A leucine on a short helix presents its hydrophobic side chain amid the many charged residues of this site on a DUF4160 domain-containing protein from Hyphomicrobiales. The binder is an antibody Fv. All structures and binding effects here are predictions, not measurements.

The target sequence is: MPTIFEWKGWKFLFFSLDRGEPPHVHVRKDRKELKLWLDPVRVAYNRRVPDHEVNAIVDVVNEHQKEFVDAWNRYFG

The starting design is: VH: QVQLVQSGAEVKKPGSSVKVSCKASGYTFDDSLFSWVRQAPGQGLEWIGGIWAGSGVTNYNAKFQGRVTITVDKSTTTAYMELSSLRSEDTAVYFCARIHPLTPGEPFDVWGQGTTVTVSS VL: DIQMTQSPSSLSASVGDRVTITCKASQSVDYELAWYQQKPGKAPKFLIYAADELASGVPDRFSGSGSGTDFTLTISSLQPEDFATYFCQQSDDLPLTFGQGTKLEIK

Modelled complex:
């Protein structure tokens, strides 16, 4: 499970089993998790992440969208 | 209500192949990973591999790479596992199970009833 | 491969007992851990996902805890229908791997 990015204690990562899904990223801190599709960026599921943190994380993912898609393609490609 | 219904028991000779089916109902087939897990008599559970039904991408346990083929037929919402070059140690109950990508932790949340495959000479 | 080791391998307990089963991963799996119950001749039944989330329809006497490498399944008050073998399973990395199982026998 590679961590591809970190931001304010949040880890952004891929799982090996996810090969074959559309590009996405898991964003985790403690017991909080957000799964985000990357193309386009939208929430797949939210586990215990308050709305203001969801909004901030979505902004970060949008800012790095190309980088994350490129990382996905390198890791699973 | 989600269900996985598998094909019936098989008795095979060493060196032959077996193909087990797993019919899915009660949900959107294309969103899920369908996996095969086997259990030899008195033993634990062993993941064989799986297929993402939407993309057709497979992931195999290296132990079975080269002997197993996992496929889907979207028109019948059925997953298949074919295991070739059978040996007596392949005698087991073969389960299909699914993972839904929207469930955190990606557990096997639905299981088929199992298909007994017996390999004997 | 990530090895999952359960303790104990088997145990006997009485109805009403509190039972604890542990699962240890050979490397961190974060909280990518599920628990299953399997009765003889049946398919495994999904109990817990994400280490501590109870599956729909599972009685609240079942609970899970842990993260990283050390995980626990607890049955707070054992019932006769809880006789089964219990497996943990990690989904952090491929191949997906299961613990060897814990056989729970009711006295």
């Amino acid at each position: 499970m590679p961590t591809i990015f970190e931001w304010k204690g949040w880890k952004f990562l891929f799982f090996s089993l996810d090969r074959g899904e559309p590009p996405h990223v898991h964003v985790r801190k403690d017991r909080k998790e957000l799964k985000l599709w990357l193309d386009p960026v939208r929430v797949a599921y939210n586990r215990r992440v308050p709305d203001h943190e969801v909004n901030a994380i979505v902004d970060v993912v949008n800012e790095h969208q190309k980088e994350f898609v490129d990382a996905w393609n390198r890791y699973f490609g | 209500q989600v269900q996985l219904v598998q094909s019936g028991a098989e008795v095979k000779k060493p060196g032959s192949s077996v193909k087990v089916s797993c019919k899915a109902s009660g949900y959107t087939f294309d969103d899920s990973l369908f996996s095969w897990v086997r259990q030899a008599p008195g033993q634990g559970l062993e993941w064989i591999g799986g297929i993402w039904a939407g993309s057709g991408v497979t992931n195999y346990n290296a132990k079975f790479q080269g002997r197993v083929t996992i496929t889907v037929d979207k028109s019948t919402t059925t997953a298949y596992m074919e295991l070739s070059s059978l040996r007596s140690e392949d005698t087991a109950v073969y389960f299909c199970a699914r993972i839904h990508p929207l469930t955190p932790g990606e557990p096997f949340d639905v299981w088929g009833q199992g298909t007994t495959v017996t390999v004997s000479s | 491969d990530i090895q999952m080791t359960q303790s104990p391998s088997s145990l006997s307990a009485s109805v009403g007992d509190r039972v604890t089963i542990t699962c240890k991963a050979s490397q961190s799996v974060d909280y990518e851990l599920a628990w299953y119950q399997q009765k003889p001749g049946k398919a495994p039944k999904f109990l817990i996902y994400a280490a501590d989330e109870l599956a729909s329809g599972v009685p609240d006497r079942f609970s899970g805890s842990g993260s990283g490498t050390d995980f626990t399944l607890t049955i707070s008050s054992l019932q006769p229908e809880d006789f089964a073998t219990y497996f943990c399973q990690q989904s952090d990395d491929l191949p997906l791997t299961f613990g060897q199982g814990t056989k729970l026998e009711i006295k």

Numbering runs sequentially along each chain rather than by an antibody scheme. Binder residues are marked heavy-chain or light-chain, and all others, including that leucine, Leu17, are the target's. Each candidate is made from and compared with the running best, initially the starting design.

What does heavy-chain N59E do in CDR-H2, where the asparagine only grazes Ser16, Leu17 and Arg19? The candidate outperforms the starting design in silico and becomes the running best. The glutamate forms a salt bridge with Arg19, and giving that positive side chain an opposite charge probably explains the gain.

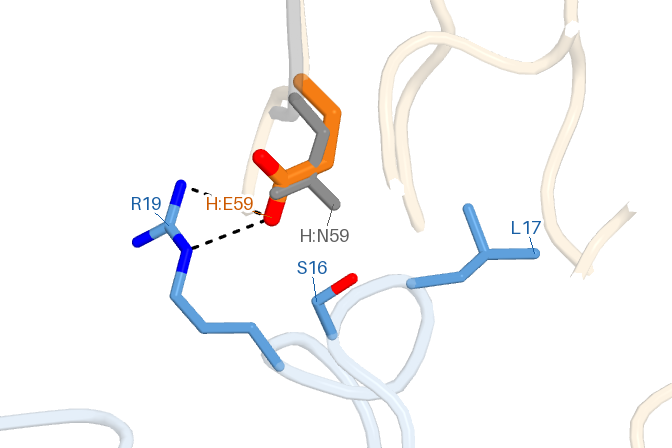
Heavy-chain N59E, with the old side chain gray, the new one orange, and target Ser16, Leu17 and Arg19 blue. Dashes in these pictures mark polar contacts in a single prediction; the text goes by what most predictions agree on, which may be fewer bonds.

How does heavy-chain G105F fare with light-chain Y31K, L94V and L96W? The glycine skims Tyr45, the tyrosine rests against Arg31, and both leucines touch Leu17, the first also reaching Ser16. This candidate underperforms by a wide margin in silico and is dropped. It has no reliably predicted placement on the target, so new contacts are unknown and no single change can be blamed.

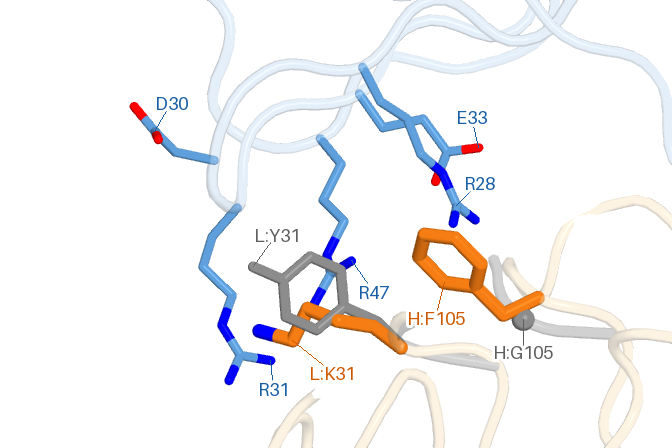
Light-chain Y31K and heavy-chain G105F, overlaid on the earlier design's pose, with target Arg28, Arg31, Glu33 and Arg47.

Heavy-chain Trp52 hydrogen-bonds to the Leu17 backbone and lies against Leu17, Gly20 and Glu21, so what follows from W52Y? In silico it underperforms, and the tryptophan stays. Tyrosine keeps the hydrogen bond and the Gly20 and Glu21 contacts but loses the packing against Leu17. Its smaller ring probably covers this surface less fully.

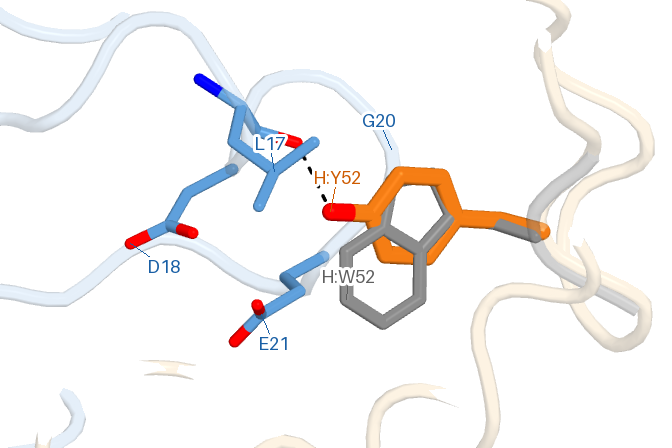
Heavy-chain W52Y beside target Leu17, Asp18, Gly20 and Glu21.

What about light-chain L94Y, replacing a CDR-L3 leucine that sits against Ser16 and Leu17? It underperforms the running best in silico and is set aside. The tyrosine touches Leu17 and hydrogen-bonds to its backbone, but heavy-chain Leu33 loses Leu17 and light-chain Asp93 loses its bond to Ser16. The larger ring may unsettle its neighbours.

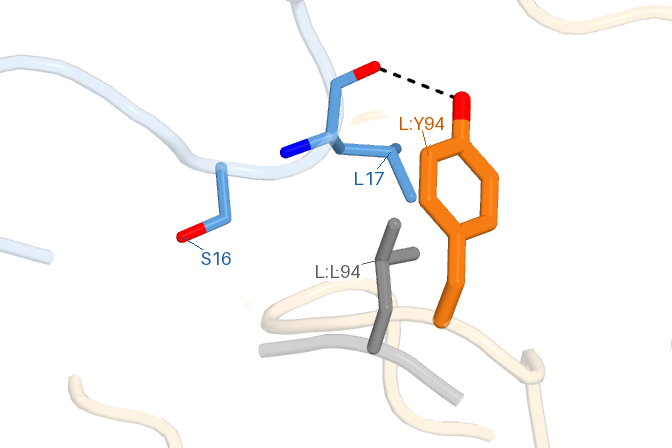
Light-chain L94Y with target Ser16 and Leu17.

What happens when heavy-chain L102R replaces a CDR-H3 contact with Ala44 and light-chain Y31N replaces a CDR-L1 contact with Arg31? The pair underperforms heavily in silico and is discarded. The arginine only brushes Tyr45, the asparagine hydrogen-bonds to Arg28, and light-chain Asp52 loses its salt bridge to Arg48. Lost packing at either position could be responsible.

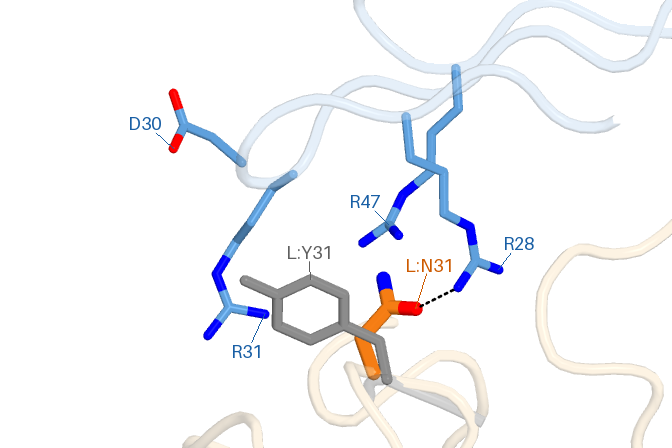
Light-chain Y31N among target Arg28, Asp30, Arg31 and Arg47.

How does light-chain D93I compare, given that the aspartate hydrogen-bonds to Ser16? It roughly matches the running best in silico and is not adopted. Isoleucine makes no lasting contact with the target, which suggests that the hydrogen bond adds little, perhaps because water can satisfy the serine equally well.

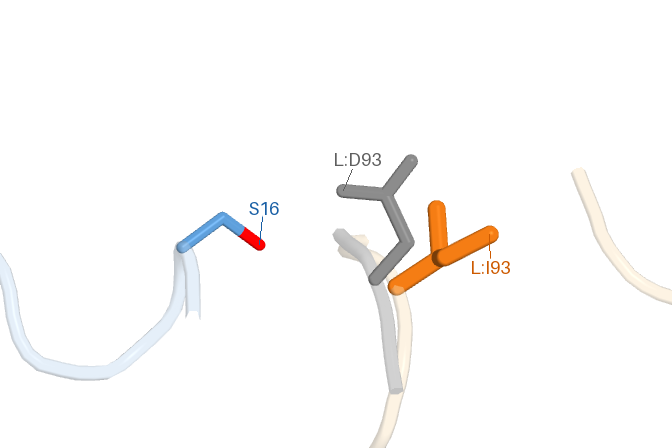
Light-chain D93I next to target Ser16.

What comes of light-chain A50W in CDR-L2, where the alanine's backbone hydrogen-bonds to Arg47? The result in silico is about even, and the alanine remains. Tryptophan spreads over Arg31, Lys32, Glu33 and Arg47, but light-chain Asp52 loses its salt bridge to Arg47 and light-chain Gly66 its backbone bond to Arg31. The gains and losses may cancel.

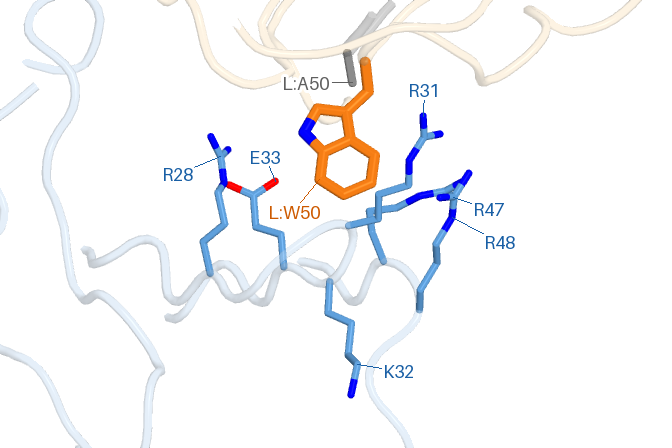
Light-chain A50W with target Arg31, Lys32, Glu33, Arg47 and their neighbours.

Heavy-chain Glu59 pairs with Arg19, and light-chain Leu94 contacts Ser16 and Leu17; what if they undergo E59N and L94F together? A large drop follows in silico: the candidate underperforms and is rejected. Phenylalanine keeps both contacts, while asparagine offers Arg19 only a hydrogen bond. Losing the charge pair is a plausible cost, given the earlier gain from that glutamate, though the ring may contribute.

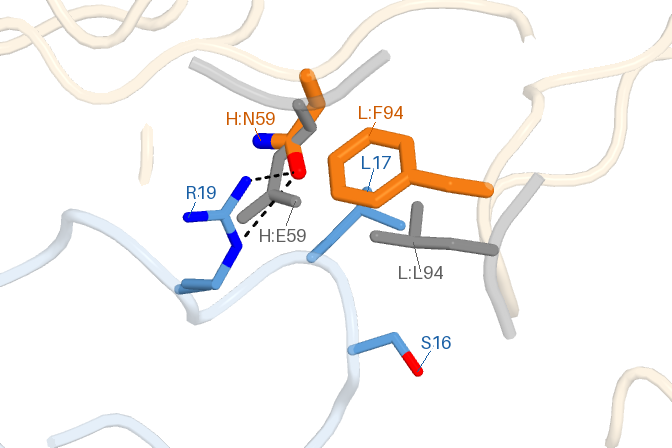
Light-chain L94F and heavy-chain E59N around target Ser16, Leu17 and Arg19.

Where do heavy-chain W52R and L102D lead, replacing the tryptophan on Leu17, Gly20 and Glu21 and the leucine on Ala44? The candidate greatly underperforms in silico, and neither change is kept. Arginine bonds to the Leu17 and Arg19 backbones and pairs with Glu21, but no longer packs against Leu17. Aspartate leaves Ala44 and scarcely reaches Trp37 and Tyr45. The added polar bonds apparently cannot repay the lost hydrophobic contact.

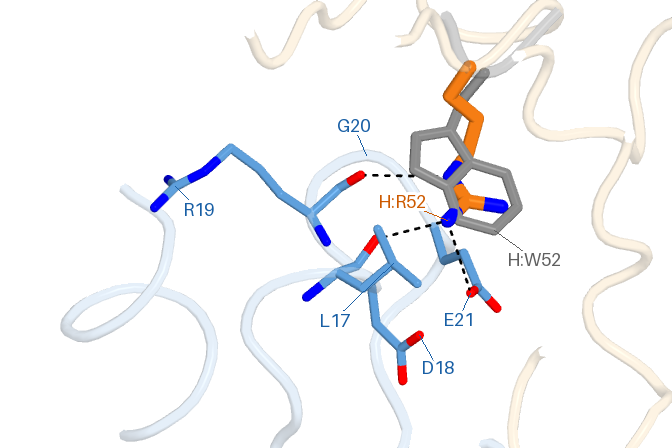
Heavy-chain W52R along target Leu17 through Glu21.

What is the effect of heavy-chain E106D with light-chain L94F? The glutamate touches Leu17 close to the similarly charged Asp18 and Glu21, and the leucine meets Ser16 and Leu17. In silico the pair performs about as well as the running best, which stands. Both new residues touch Leu17, and several heavy-chain contacts rearrange. Aspartate remains near the two target acids, so any repulsion presumably persists.

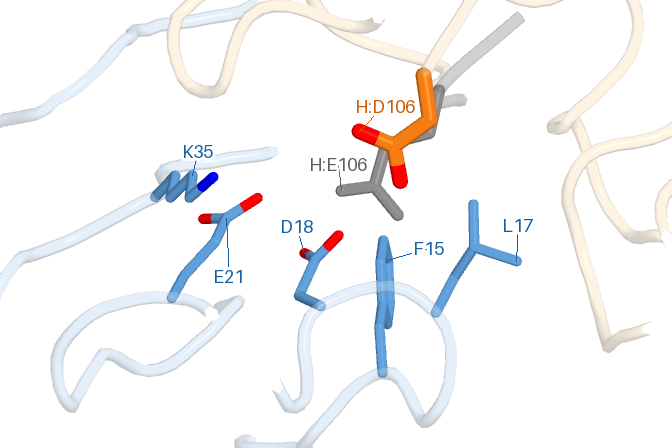
Heavy-chain E106D with target Phe15, Leu17, Asp18, Glu21 and Lys35.

What if that same glutamate undergoes heavy-chain E106K, while light-chain D30L replaces an aspartate that touches Met1 and pairs with Arg28? This candidate outperforms in silico, and both changes enter the running best. Lysine keeps the Leu17 contact and forms salt bridges with Asp18 and Glu21, despite lying near Lys35. Leucine settles against Phe15. Turning repulsion into attraction is a likely benefit, but it cannot be separated from the new hydrophobic contact.

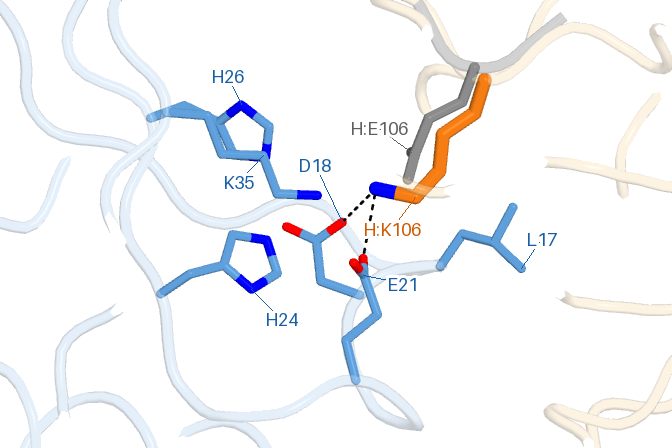
Heavy-chain E106K with target Leu17, Asp18, Glu21, His24, His26 and Lys35.

How does heavy-chain L33Y fare in CDR-H1, where the leucine leans on Leu17? It comes out roughly level in silico and is not carried forward. Tyrosine also leans on Leu17, while heavy-chain Trp52 trades its packing there for a bond to the Arg19 backbone. Either side chain seems able to fill this position.

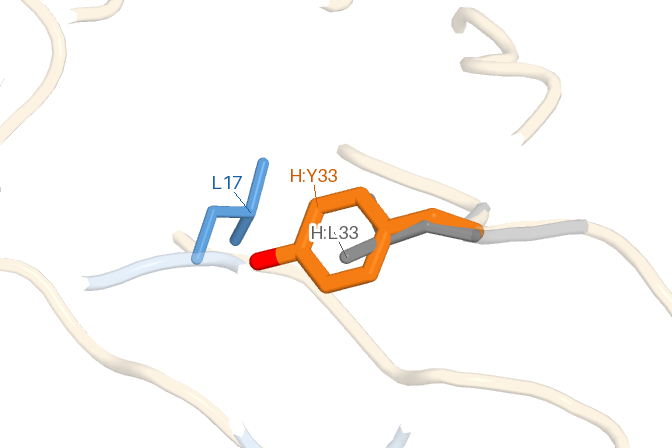
Heavy-chain L33Y beside target Leu17.

What does heavy-chain H100D do to a CDR-H3 position with no persistent target contact? Performance in silico hardly moves, and the histidine is retained. Aspartate does not engage the target either, so the added charge probably lies too far away to matter.

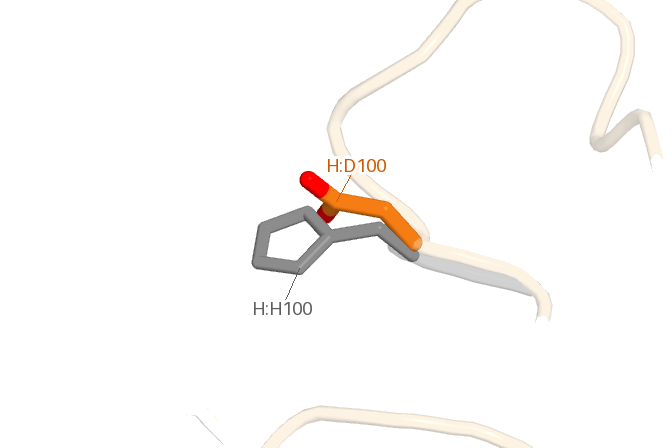
Heavy-chain H100D, with no target residue near enough to be drawn.

What results from heavy-chain L33Y and E59N together with light-chain Y31E and E32V? Beforehand, heavy-chain Leu33 touches Leu17 and heavy-chain Glu59 pairs with Arg19. Light-chain Tyr31 hydrogen-bonds to Arg28 and lies against it and Arg31, while light-chain Glu32 touches Phe15 and pairs with Arg28. The combination outperforms in silico and becomes the running best.

Light-chain Glu31 now supplies the salt bridge to Arg28, leaving light-chain Val32 as a nonpolar partner for Phe15. Heavy-chain Tyr33 covers Leu17, and heavy-chain Asn59 gives up Arg19. Since the heavy-chain changes earlier looked neutral or unfavorable, the light-chain pair may drive the gain, although no candidate isolates it.

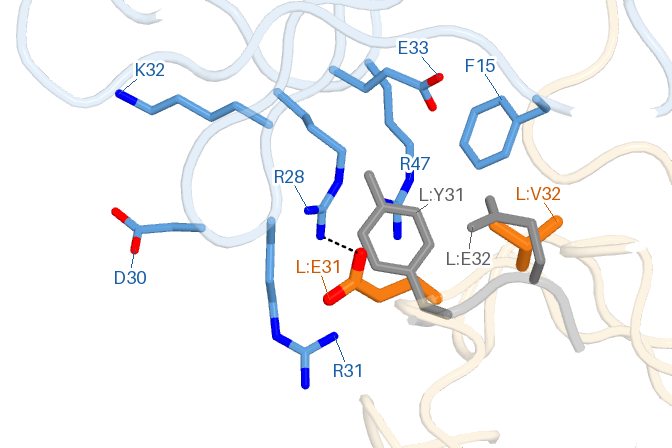
Light-chain Y31E and E32V with target Phe15, Arg28, Arg31, Glu33 and nearby residues.

How do light-chain D52Y and D92V compare, when the first aspartate pairs with Arg31, Arg47 and Arg48 and the second merely skirts Met1, Phe15 and Ser16? They underperform in silico and are left behind. Tyrosine rests on Arg31 and hydrogen-bonds to its backbone and to Arg47, while valine reaches Met1. A neutral ring probably suits the arginine cluster less than an acid does, but the valine may share the cost.

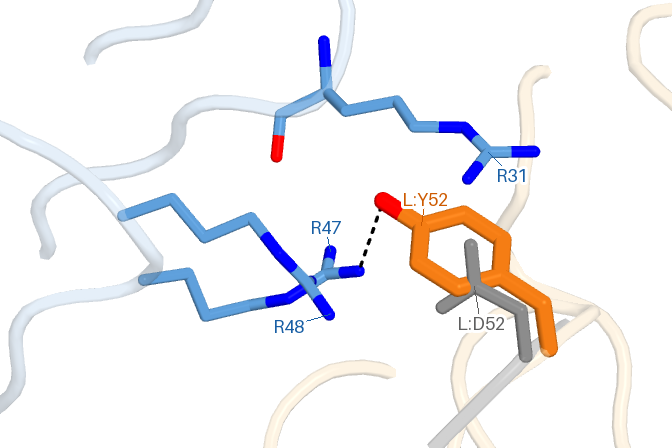
Light-chain D52Y facing target Arg31, Arg47 and Arg48.

What about heavy-chain W52A, now that the tryptophan bonds to the Leu17 and Arg19 backbones and covers Gly20 and Glu21? In silico, this single change underperforms severely and is not kept. Alanine retains only the Gly20 contact. A methyl group can neither donate a hydrogen bond nor span this surface, which likely accounts for the loss.

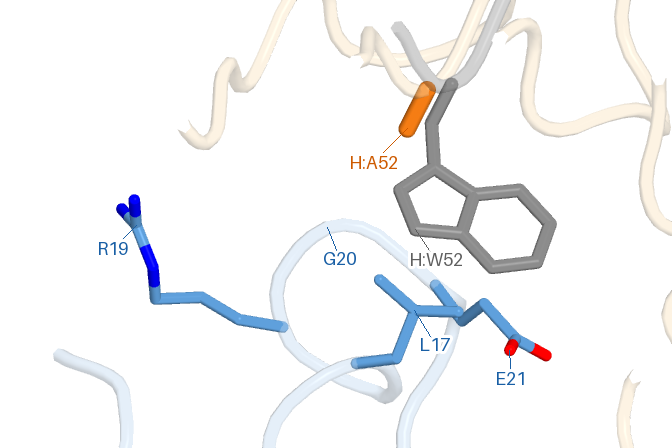
Heavy-chain W52A with target Leu17, Arg19, Gly20 and Glu21.

What follows from heavy-chain Y33I and K106E plus light-chain L30D and D92Y? The tyrosine contacts Leu17, and the lysine touches Phe15 and Leu17 and pairs with Asp18. The leucine meets Phe15 and Arg28, and the aspartate grazes Met1, Phe15 and Ser16. The candidate underperforms by a long way in silico, leaving the running best unchanged.

The new isoleucine and aspartate hardly reach the target, the new tyrosine touches Met1, and glutamate again sits near Asp18 and Glu21. Renewed repulsion and looser packing are plausible causes, though their shares are unknown.

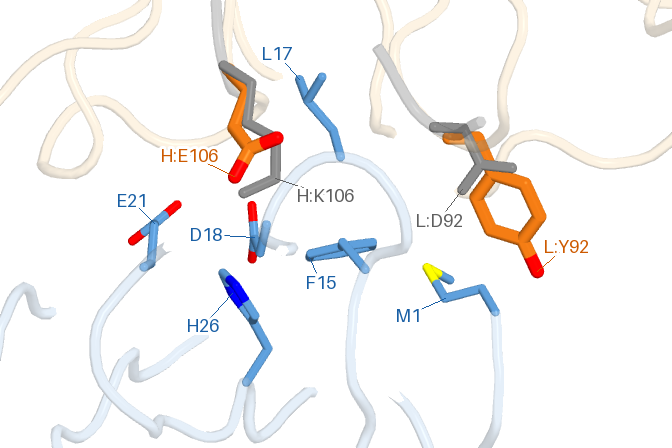
Heavy-chain K106E and light-chain D92Y with target Met1, Phe15, Leu17, Asp18, Glu21 and His26.

What does light-chain D92I do alone, replacing that aspartate at the fringe of Met1, Phe15 and Ser16? It underperforms in silico, so the aspartate stays. Isoleucine gains contact with Met1 and Phe15, but heavy-chain Lys106 and light-chain Val32 both lose Phe15, and light-chain Ala50 loses its bond to Arg47. The new side chain may displace more useful contacts than it makes.

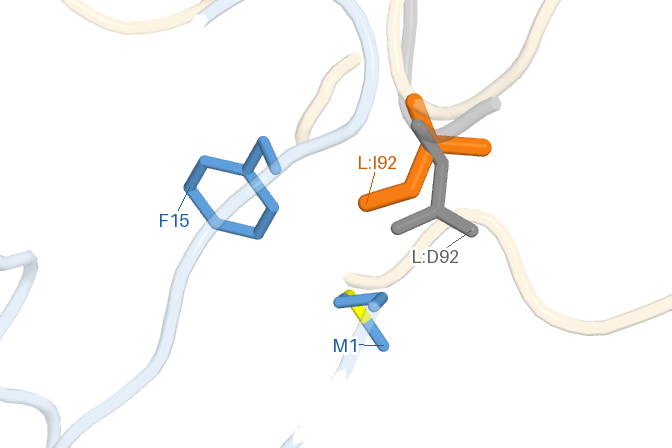
Light-chain D92I beside target Met1 and Phe15.

The best design overall carries heavy-chain L33Y and E106K with light-chain D30L, Y31E and E32V, heavy-chain position 59 having returned to asparagine. It far outperforms the starting design in silico, and its interface is predicted with confidence.

Its sequence is: VH: QVQLVQSGAEVKKPGSSVKVSCKASGYTFDDSYFSWVRQAPGQGLEWIGGIWAGSGVTNYNAKFQGRVTITVDKSTTTAYMELSSLRSEDTAVYFCARIHPLTPGKPFDVWGQGTTVTVSS VL: DIQMTQSPSSLSASVGDRVTITCKASQSVLEVLAWYQQKPGKAPKFLIYAADELASGVPDRFSGSGSGTDFTLTISSLQPEDFATYFCQQSDDLPLTFGQGTKLEIK

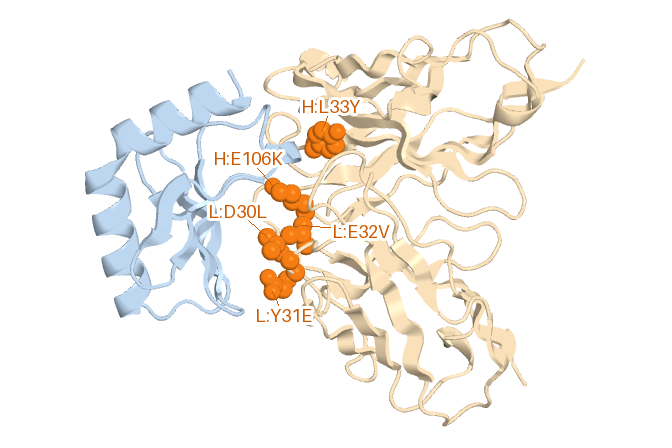
The whole final complex, with the target pale blue, the binder pale orange, and side chains that differ from the start as orange spheres.

The predictions favor a binder that surrounds Leu17 and Phe15 with nonpolar surface and meets the nearby charges with opposite ones. The clearest preference is for tryptophan at heavy-chain 52, where a broad ring that donates a hydrogen bond fits the stretch from Leu17 to Glu21. Leucine or tyrosine serves at heavy-chain 33, and leucine is preferred to tyrosine at light-chain 94. Glutamate at heavy-chain 59 can help by pairing with Arg19, but is dispensable.

On the evidence of grouped changes, the predictions also favor lysine at heavy-chain 106 near Asp18 and Glu21, and aliphatic residues at light-chain 30 and 32 against Phe15, with an acid between them for Arg28. They support keeping heavy-chain Leu102 on Ala44 and light-chain Asp52 at the cluster of Arg31, Arg47 and Arg48.

They disfavor shrinking heavy-chain Trp52, putting a bulky hydrophobic residue at light-chain 92 and, less certainly, placing an acid at heavy-chain 106 or either charge at heavy-chain 102. Across the site, a new contact seems to offer little predicted benefit when it comes at the expense of its neighbours' contacts.